Let's begin with a phenylalanine. It sits on a helix of our target, an acyl carrier protein, where its aromatic ring offers a binder a broad, nonpolar surface.

Here is the target: MDELKQIFSSVTGMKVEDINDNISRDNNDDVWDSFAHLMLISEIEDKLKIKFTMEEVEGIRNFKQLNDIAAKKRG

And here is our starting binder, a nanobody: QVQLVESGGGLVRTGGSLRLSCAASGSLSGSRPEKWYRQAPGLQREWIATILPYGRVYYASSVEGRFTGSRENEETVYLYLNNLEPEDTAVYYCEVLDFDRRRSYWGQGTQVTVSS

The predicted pose of the binder on its target:
Amino acid sequence: MDELKQIFSSVTGMKVEDINDNISRDNNDDVWDSFAHLMLISEIEDKLKIKFTMEEVEGIRNFKQLNDIAAKKRG
Amino acid sequence: QVQLVESGGGLVRTGGSLRLSCAASGSLSGSRPEKWYRQAPGLQREWIATILPYGRVYYASSVEGRFTGSRENEETVYLYLNNLEPEDTAVYYCEVLDFDRRRSYWGQGTQVTVSS
């Protein structure tokens, strides 16, 4: 949980305290653009030892989805 | 400016293999995503693979199982094309995503031609 927010913060530059479920690629497209999204996926897979499917990579649009999917994959 | 050059294309028979790569002019810092596309005459450019900085690769269904992306190090990525078919004939392009600059760089393309 905190680890995911730390990864998100390091990639997007957003402060950890500002990260919440409403953060989305639509309302934060300056920092969570397509470049950041691919870096996020890569960092999360590496550091949390999980794998996203291509459908998940394409379908994640907000932090709630990212967190929920990552949590399910960690067990 | 960073310039990309694809290499490894050529003429092969059906069932053959090629190894493609992208080289950048000058040094690019850090790991970066690399994407591969292809375009056959008269068709739209088709995404075929994305190689992430830590080596994870995503493939289009049309090439999965036959093409393999491999990140050897921060600067060196190969795309292995195996079991090639005439339908794989296309110009193959790499795109490198520079996260720090928030821009992509494209190569000029390398021709792959698969004969029956």

That ring is the target's Phe35, and Leu38 and Met39 extend the nonpolar patch. Farther along come Ser42 and the acidic Glu43, Glu45 and Asp46, then a loop leading to Met54 and Val57.

Every structure and binding outcome here is computed, not measured. Numbering runs sequentially along each chain, rather than by an antibody scheme. All edits are to the nanobody, and each candidate is compared with the baseline, the best design so far.

## Candidate 1

We start in CDR2 with Y54L+Y58F. According to the prediction, this variant binds far better and becomes the baseline.

Leu54 gives up the tyrosine's contacts with the target's Ser42 and Glu43, keeping Asp46. Phe58 loses hydrogen bonds to the target's Glu45 and Phe52 backbone, but rests against Thr53, Met54 and Val57. The binder's Arg56 now meets Glu45 and escapes a close like-charge encounter with Lys51. That relief may help, though we cannot credit either edit alone.

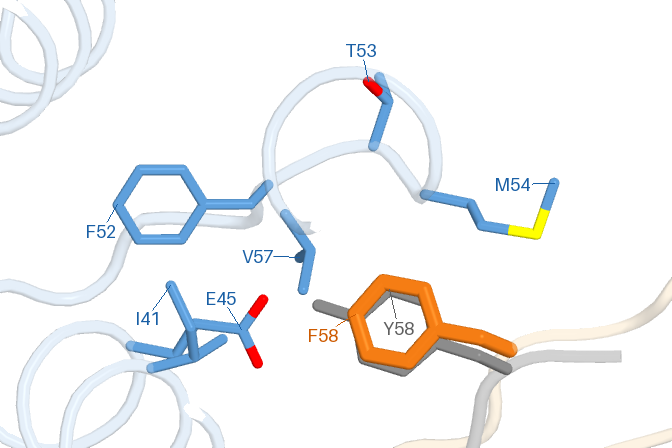
Y58F beside the target's Thr53, Met54 and Val57, with the old side chain gray, the new one orange and target residues blue. Each close-up shows one of several predicted models, with close polar atoms joined by dashes; a bond that most other predictions lack is treated as absent in the text.

## Candidate 2

Under L54R+R56D, both in CDR2, predicted affinity drops sharply.

The model cannot place this variant reliably. Previously, Leu54 touched the target's Asp46, and Arg56 formed a salt bridge with Glu45. An aspartate facing that glutamate plausibly turns attraction into repulsion.

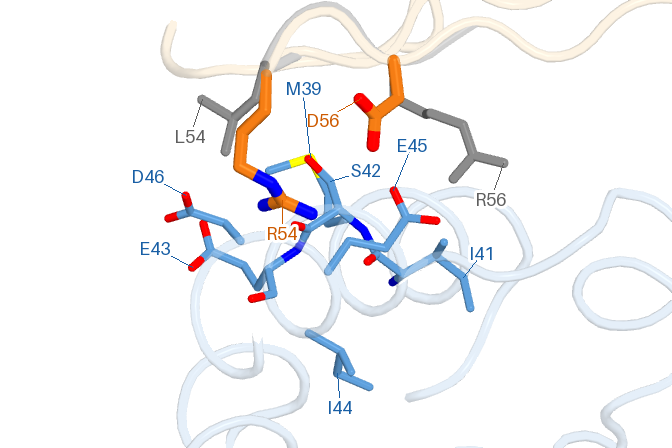
L54R+R56D laid onto the earlier pose, near the target's Glu43, Glu45 and Asp46.

## Candidate 3

Now we assess F58V+L97W, in CDR2 and CDR3. Modelled binding is much weaker than the baseline's.

No trustworthy arrangement emerges. Valine may be too short to replace Phe58 against the target's Met54 and Val57, while tryptophan may crowd the spot where Leu97 meets the target's Phe35.

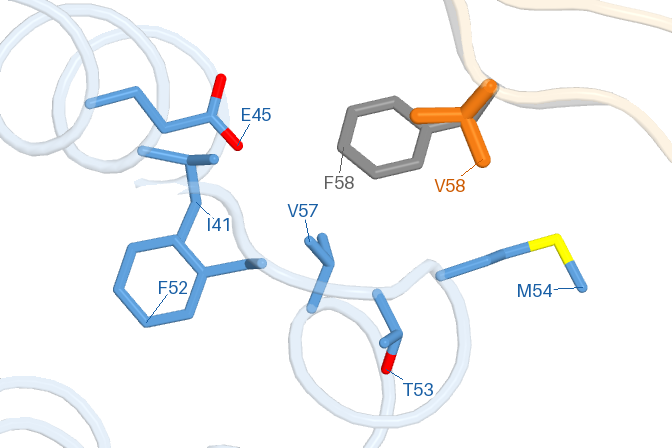
F58V laid onto the earlier pose, beside the target's Thr53, Met54 and Val57.

## Candidate 4

For L97V+R102Q, both in CDR3, the computed change in binding is a large decrease.

Both original residues lean on the target's Phe35, and Arg102 also pairs with its Asp33. Valine has less reach, and neutral glutamine cannot form a salt bridge. Either could matter, but the docking is too uncertain to show new contacts.

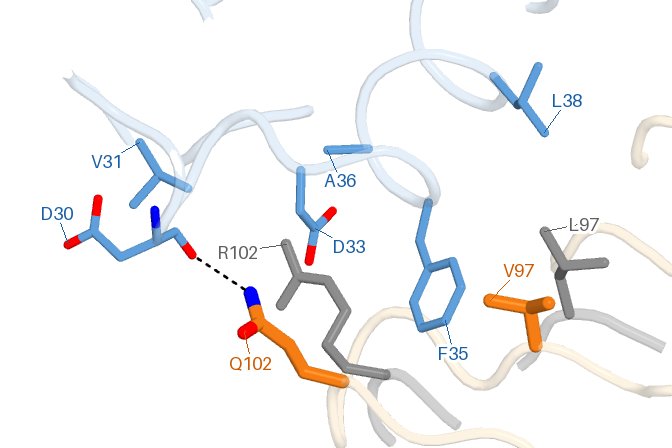
L97V+R102Q near the target's Asp33 and Phe35.

## Candidate 5

We change CDR1 and CDR2 with S31I+L54K+R56H. What follows is stronger predicted binding, and all three carry forward.

Lys54 adds a salt bridge to the target's Asp46 and a backbone hydrogen bond with Ser42. His56 swaps arginine's salt bridge to Glu45 for a hydrogen bond, while Ile31 brushes Met39, where serine had no steady contact. A positive charge suits this acidic stretch, although the gain belongs to the trio.

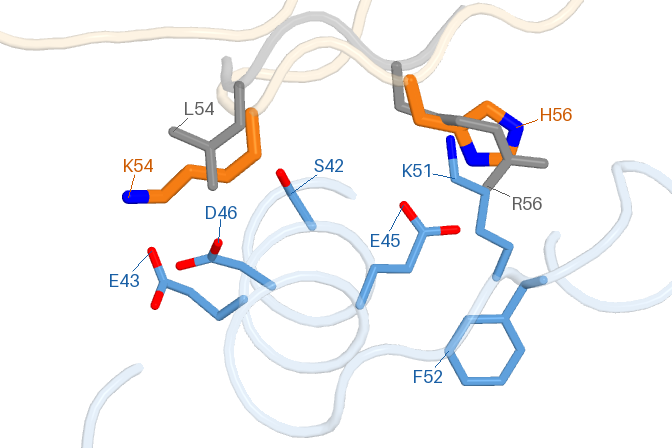
L54K+R56H among the target's Ser42, Glu45, Asp46 and Lys51.

## Candidate 6

Next comes L97I+D98K+F99Y, all in CDR3. The prediction has it binding worse than the baseline.

Phe99 reached the target's Val11, Phe35, Ala36 and Met39; Tyr99 keeps only Phe35. Ile97 still meets that ring, but Lys98 loses aspartate's faint contact with it, and the binder's Arg102 slips off it too. Thinner coverage of the nonpolar patch is a likely cause.

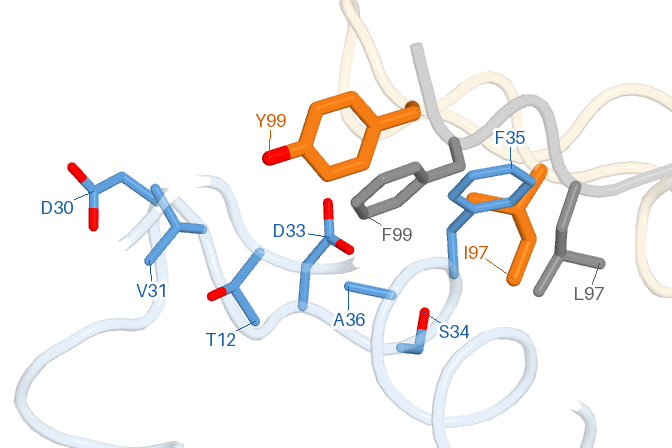
L97I+F99Y near the target's Phe35 and Ala36, with the old binder laid onto the new pose.

## Candidate 7

Under P33A+L97A+F99L, in CDR1 and CDR3, expected affinity holds about steady, so the baseline stays.

Ala33 only grazes the target's Leu38, whereas proline lay against Leu38 and Met39. Leu99 covers both, plus Phe35, and the binder's Ile31 settles onto Met39. Ala97 still touches Phe35. The gains and losses seem to cancel.

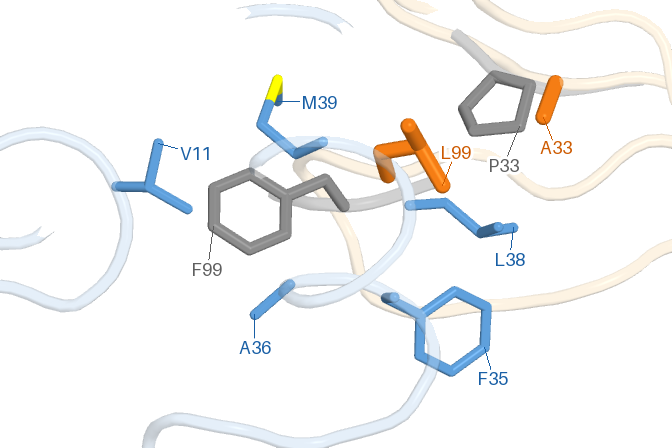
P33A+F99L beside the target's Phe35, Leu38 and Met39.

## Candidate 8

Now we assess P33A+F99L alone. It is predicted to bind more strongly, and becomes our baseline.

Again, Leu99 spans the target's Phe35, Leu38 and Met39, making up for contacts that Ala33 surrenders. Only position 97 differs from the previous candidate, so leucine there is favored over alanine, presumably because it covers more of the target's ring.

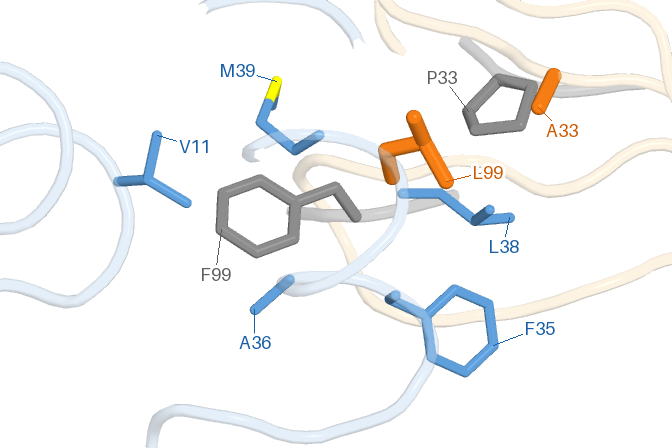
P33A+F99L with the target's Val11, Phe35, Leu38 and Met39.

## Candidate 9

For H56R+R101N, in CDR2 and CDR3, the modelled change in binding is a decrease.

Arg56 replaces histidine's hydrogen bond to the target's Glu45 with a salt bridge, and bonds to the Phe52 backbone. Position 101 has no steady contact before or after. These contacts don't explain the loss.

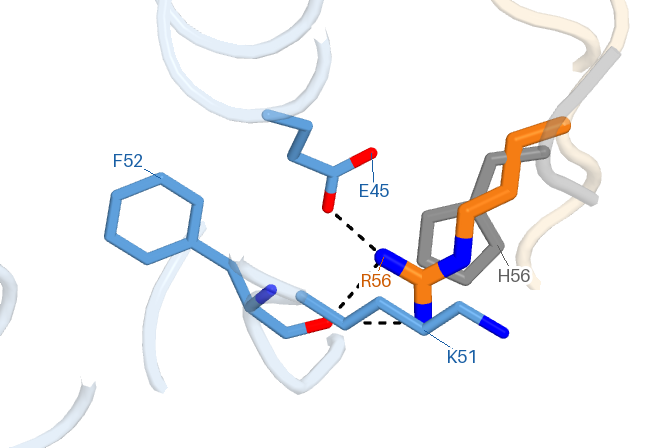
H56R beside the target's Glu45, Lys51 and Phe52.

## Candidate 10

We alter CDR2 and CDR3 with K54L+H56W+D98V. The predicted result is severely impaired binding.

The binder shifts. Leu54, unable to keep lysine's salt bridges with the target's Glu43 and Asp46, lands on Phe35. Trp56 leaves Glu45 and Lys51 for Ser10, Val11 and Met39, and Val98 makes no lasting contact. Stripping out both polar partners may unmoor CDR2 from the acidic stretch.

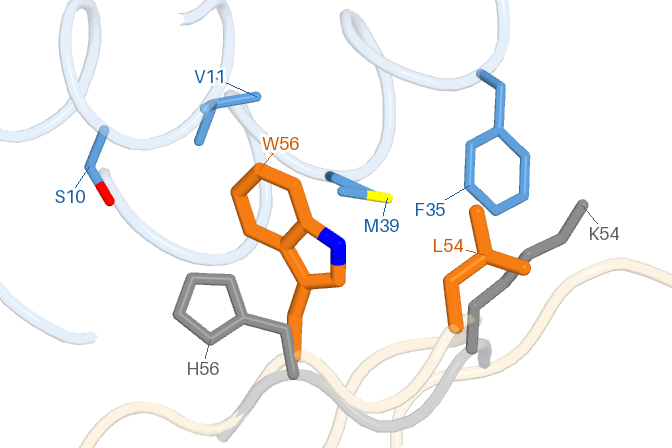
K54L+H56W near the target's Val11, Phe35 and Met39, with the old binder laid onto the new pose.

## Candidate 11

Take H56A+D98M, in the same loops. According to the prediction, it binds far worse.

Ala56 loses the hydrogen bond to the target's Glu45 and the contact with Lys51, and the binder's Lys54 now lies near the target's like-charged Lys47. Met98 skims Phe35 just as aspartate did, which points suspicion toward position 56.

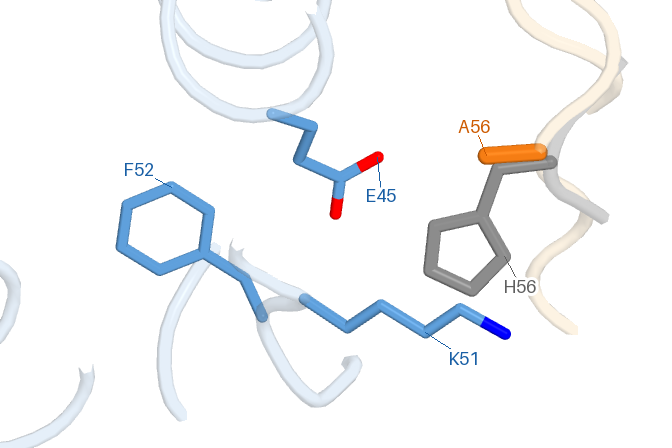
H56A beside the target's Glu45 and Lys51.

## Candidate 12

Under H56R+F58Y, restoring two starting CDR2 residues, computed affinity falls steeply.

Arg56 forms a salt bridge with the target's Glu45. Tyr58 keeps phenylalanine's contacts and adds Ile41 and a hydrogen bond to Glu45, and both bond to the Phe52 backbone. Extra bonds don't account for a loss; perhaps burying these polar groups costs more than it returns.

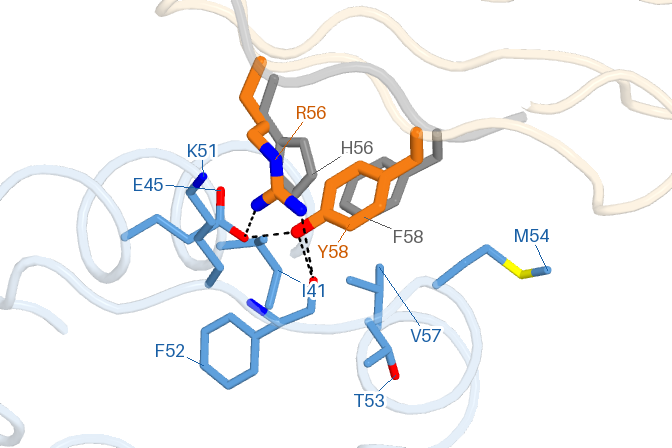
H56R+F58Y around the target's Glu45, Phe52 and Met54.

## Candidate 13

We assess P53T+L99Y, in CDR2 and CDR3. It is expected to bind much less strongly.

Thr53 hydrogen-bonds to the target's Ser42, which proline simply touched. Tyr99 gains Ala36 and a bond to the Val11 backbone, but abandons Leu38. Proline's rigidity or leucine's fit may be worth more than the new bonds.

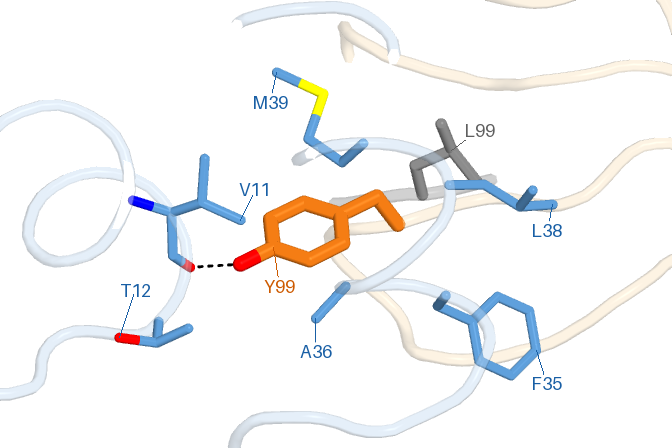
L99Y among the target's Val11, Phe35, Ala36 and Met39.

## Candidate 14

For I31F+L99I, in CDR1 and CDR3, the predicted change is essentially none, and we keep the baseline.

Phe31 meets the target's Met39, as isoleucine did. Ile99 holds Phe35 and Met39 but misses Leu38, while the binder's Pro53 picks up Met39. This patch appears to tolerate some nonpolar exchanges.

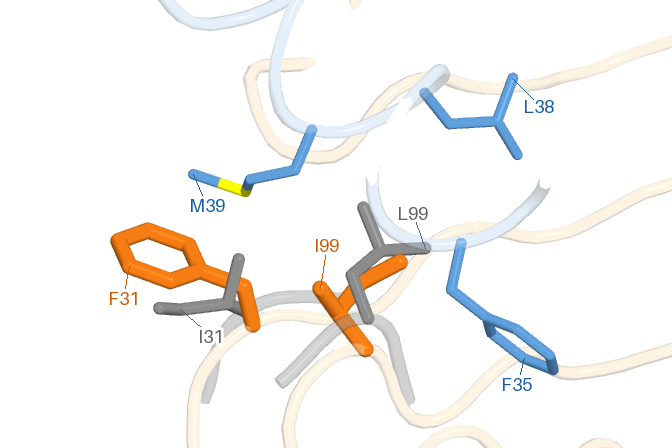
I31F+L99I beside the target's Phe35, Leu38 and Met39.

## Candidate 15

We change CDR3 with L97R+L99I+S104K. A large loss of modelled binding follows.

All three original residues contact the target's Phe35, and the variant finds no dependable placement. Since Ile99 was just tolerated alongside Phe31, the two new charges at this nonpolar surface are the likelier culprits.

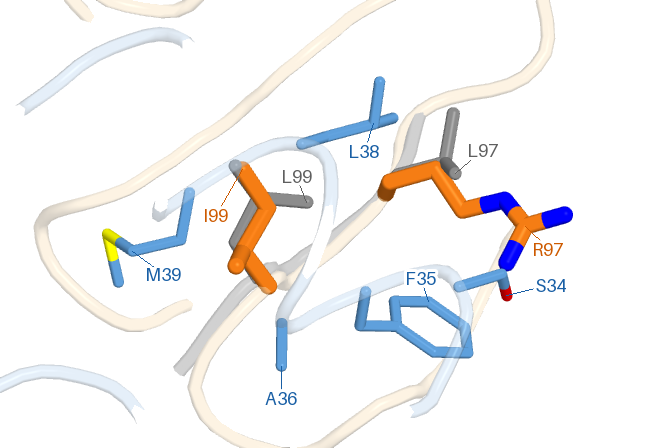
L97R+L99I laid onto the earlier pose, near the target's Phe35 and Met39.

## Candidate 16

Consider A33M+F58H+L97W, one edit in each CDR. The prediction puts its binding far below the baseline's.

The complex is too uncertain to read. Methionine adds bulk near the target's Leu38, histidine brings polarity toward Met54 and Val57, and tryptophan may again crowd Phe35. We cannot separate these effects.

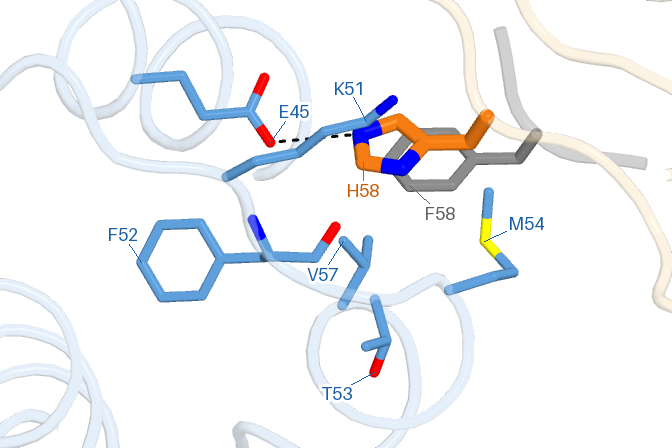
F58H near the target's Thr53, Met54 and Val57.

## Candidate 17

Under R102G+S104W, both in CDR3, predicted affinity goes down sharply.

Gly102 loses the salt bridge to the target's Asp33 and scarcely reaches Phe35. Trp104 contacts that ring, but so did serine, so the added bulk apparently cannot make up for the arginine.

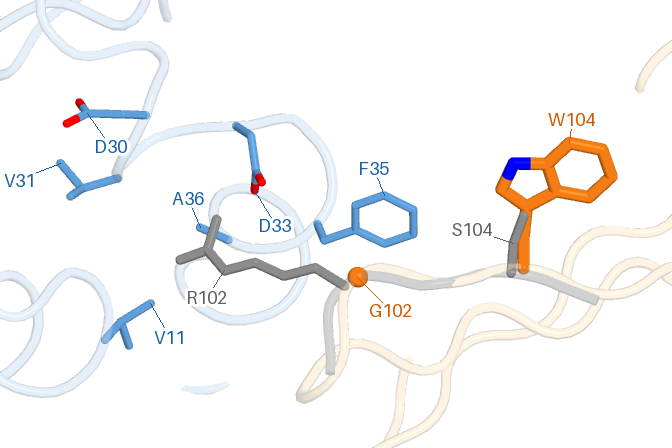
R102G+S104W near the target's Asp33 and Phe35.

## What this target wants

The best design is candidate 8, which carries S31I+P33A+Y54K+R56H+Y58F+F99L relative to the start. It is predicted to bind far better than the starting nanobody, with a confidently modelled interface.

Here is its sequence: QVQLVESGGGLVRTGGSLRLSCAASGSLSGIRAEKWYRQAPGLQREWIATILPKGHVFYASSVEGRFTGSRENEETVYLYLNNLEPEDTAVYYCEVLDLDRRRSYWGQGTQVTVSS

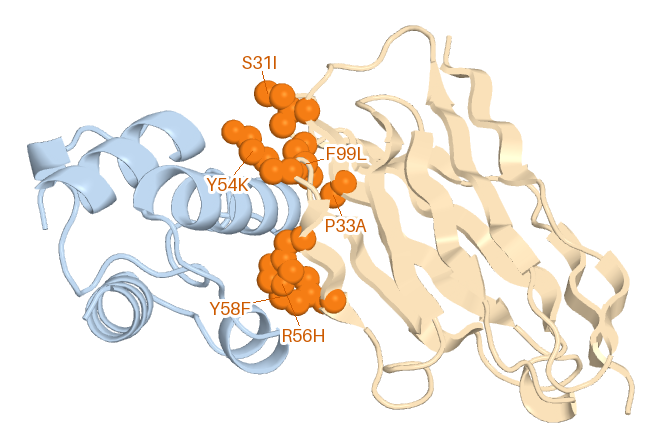
The whole final complex, with the target pale blue, the binder pale orange and side chains that differ from the start as orange spheres.

The predictions favor medium-sized nonpolar side chains over the target's Phe35, Leu38 and Met39, supplied by the binder's Leu97 and Leu99, with help from Ile31 and Leu52. They also favor a nonpolar ring, Phe58, against the target's Met54 and Val57, with the framework's Trp47 meeting Met54 too.

For the target's acidic residues, they favor specific partners on the binder: Lys54 for Glu43 and Asp46, His56 for Glu45, and Arg102 for Asp33.

They argue against alanine at binder position 97 and, less directly because edits came together, against tryptophan or charge there, tyrosine at 58 or 99, an acidic or tiny residue at 56, and losing Arg102. Above all, an added hydrogen bond or salt bridge is no guarantee of better predicted binding.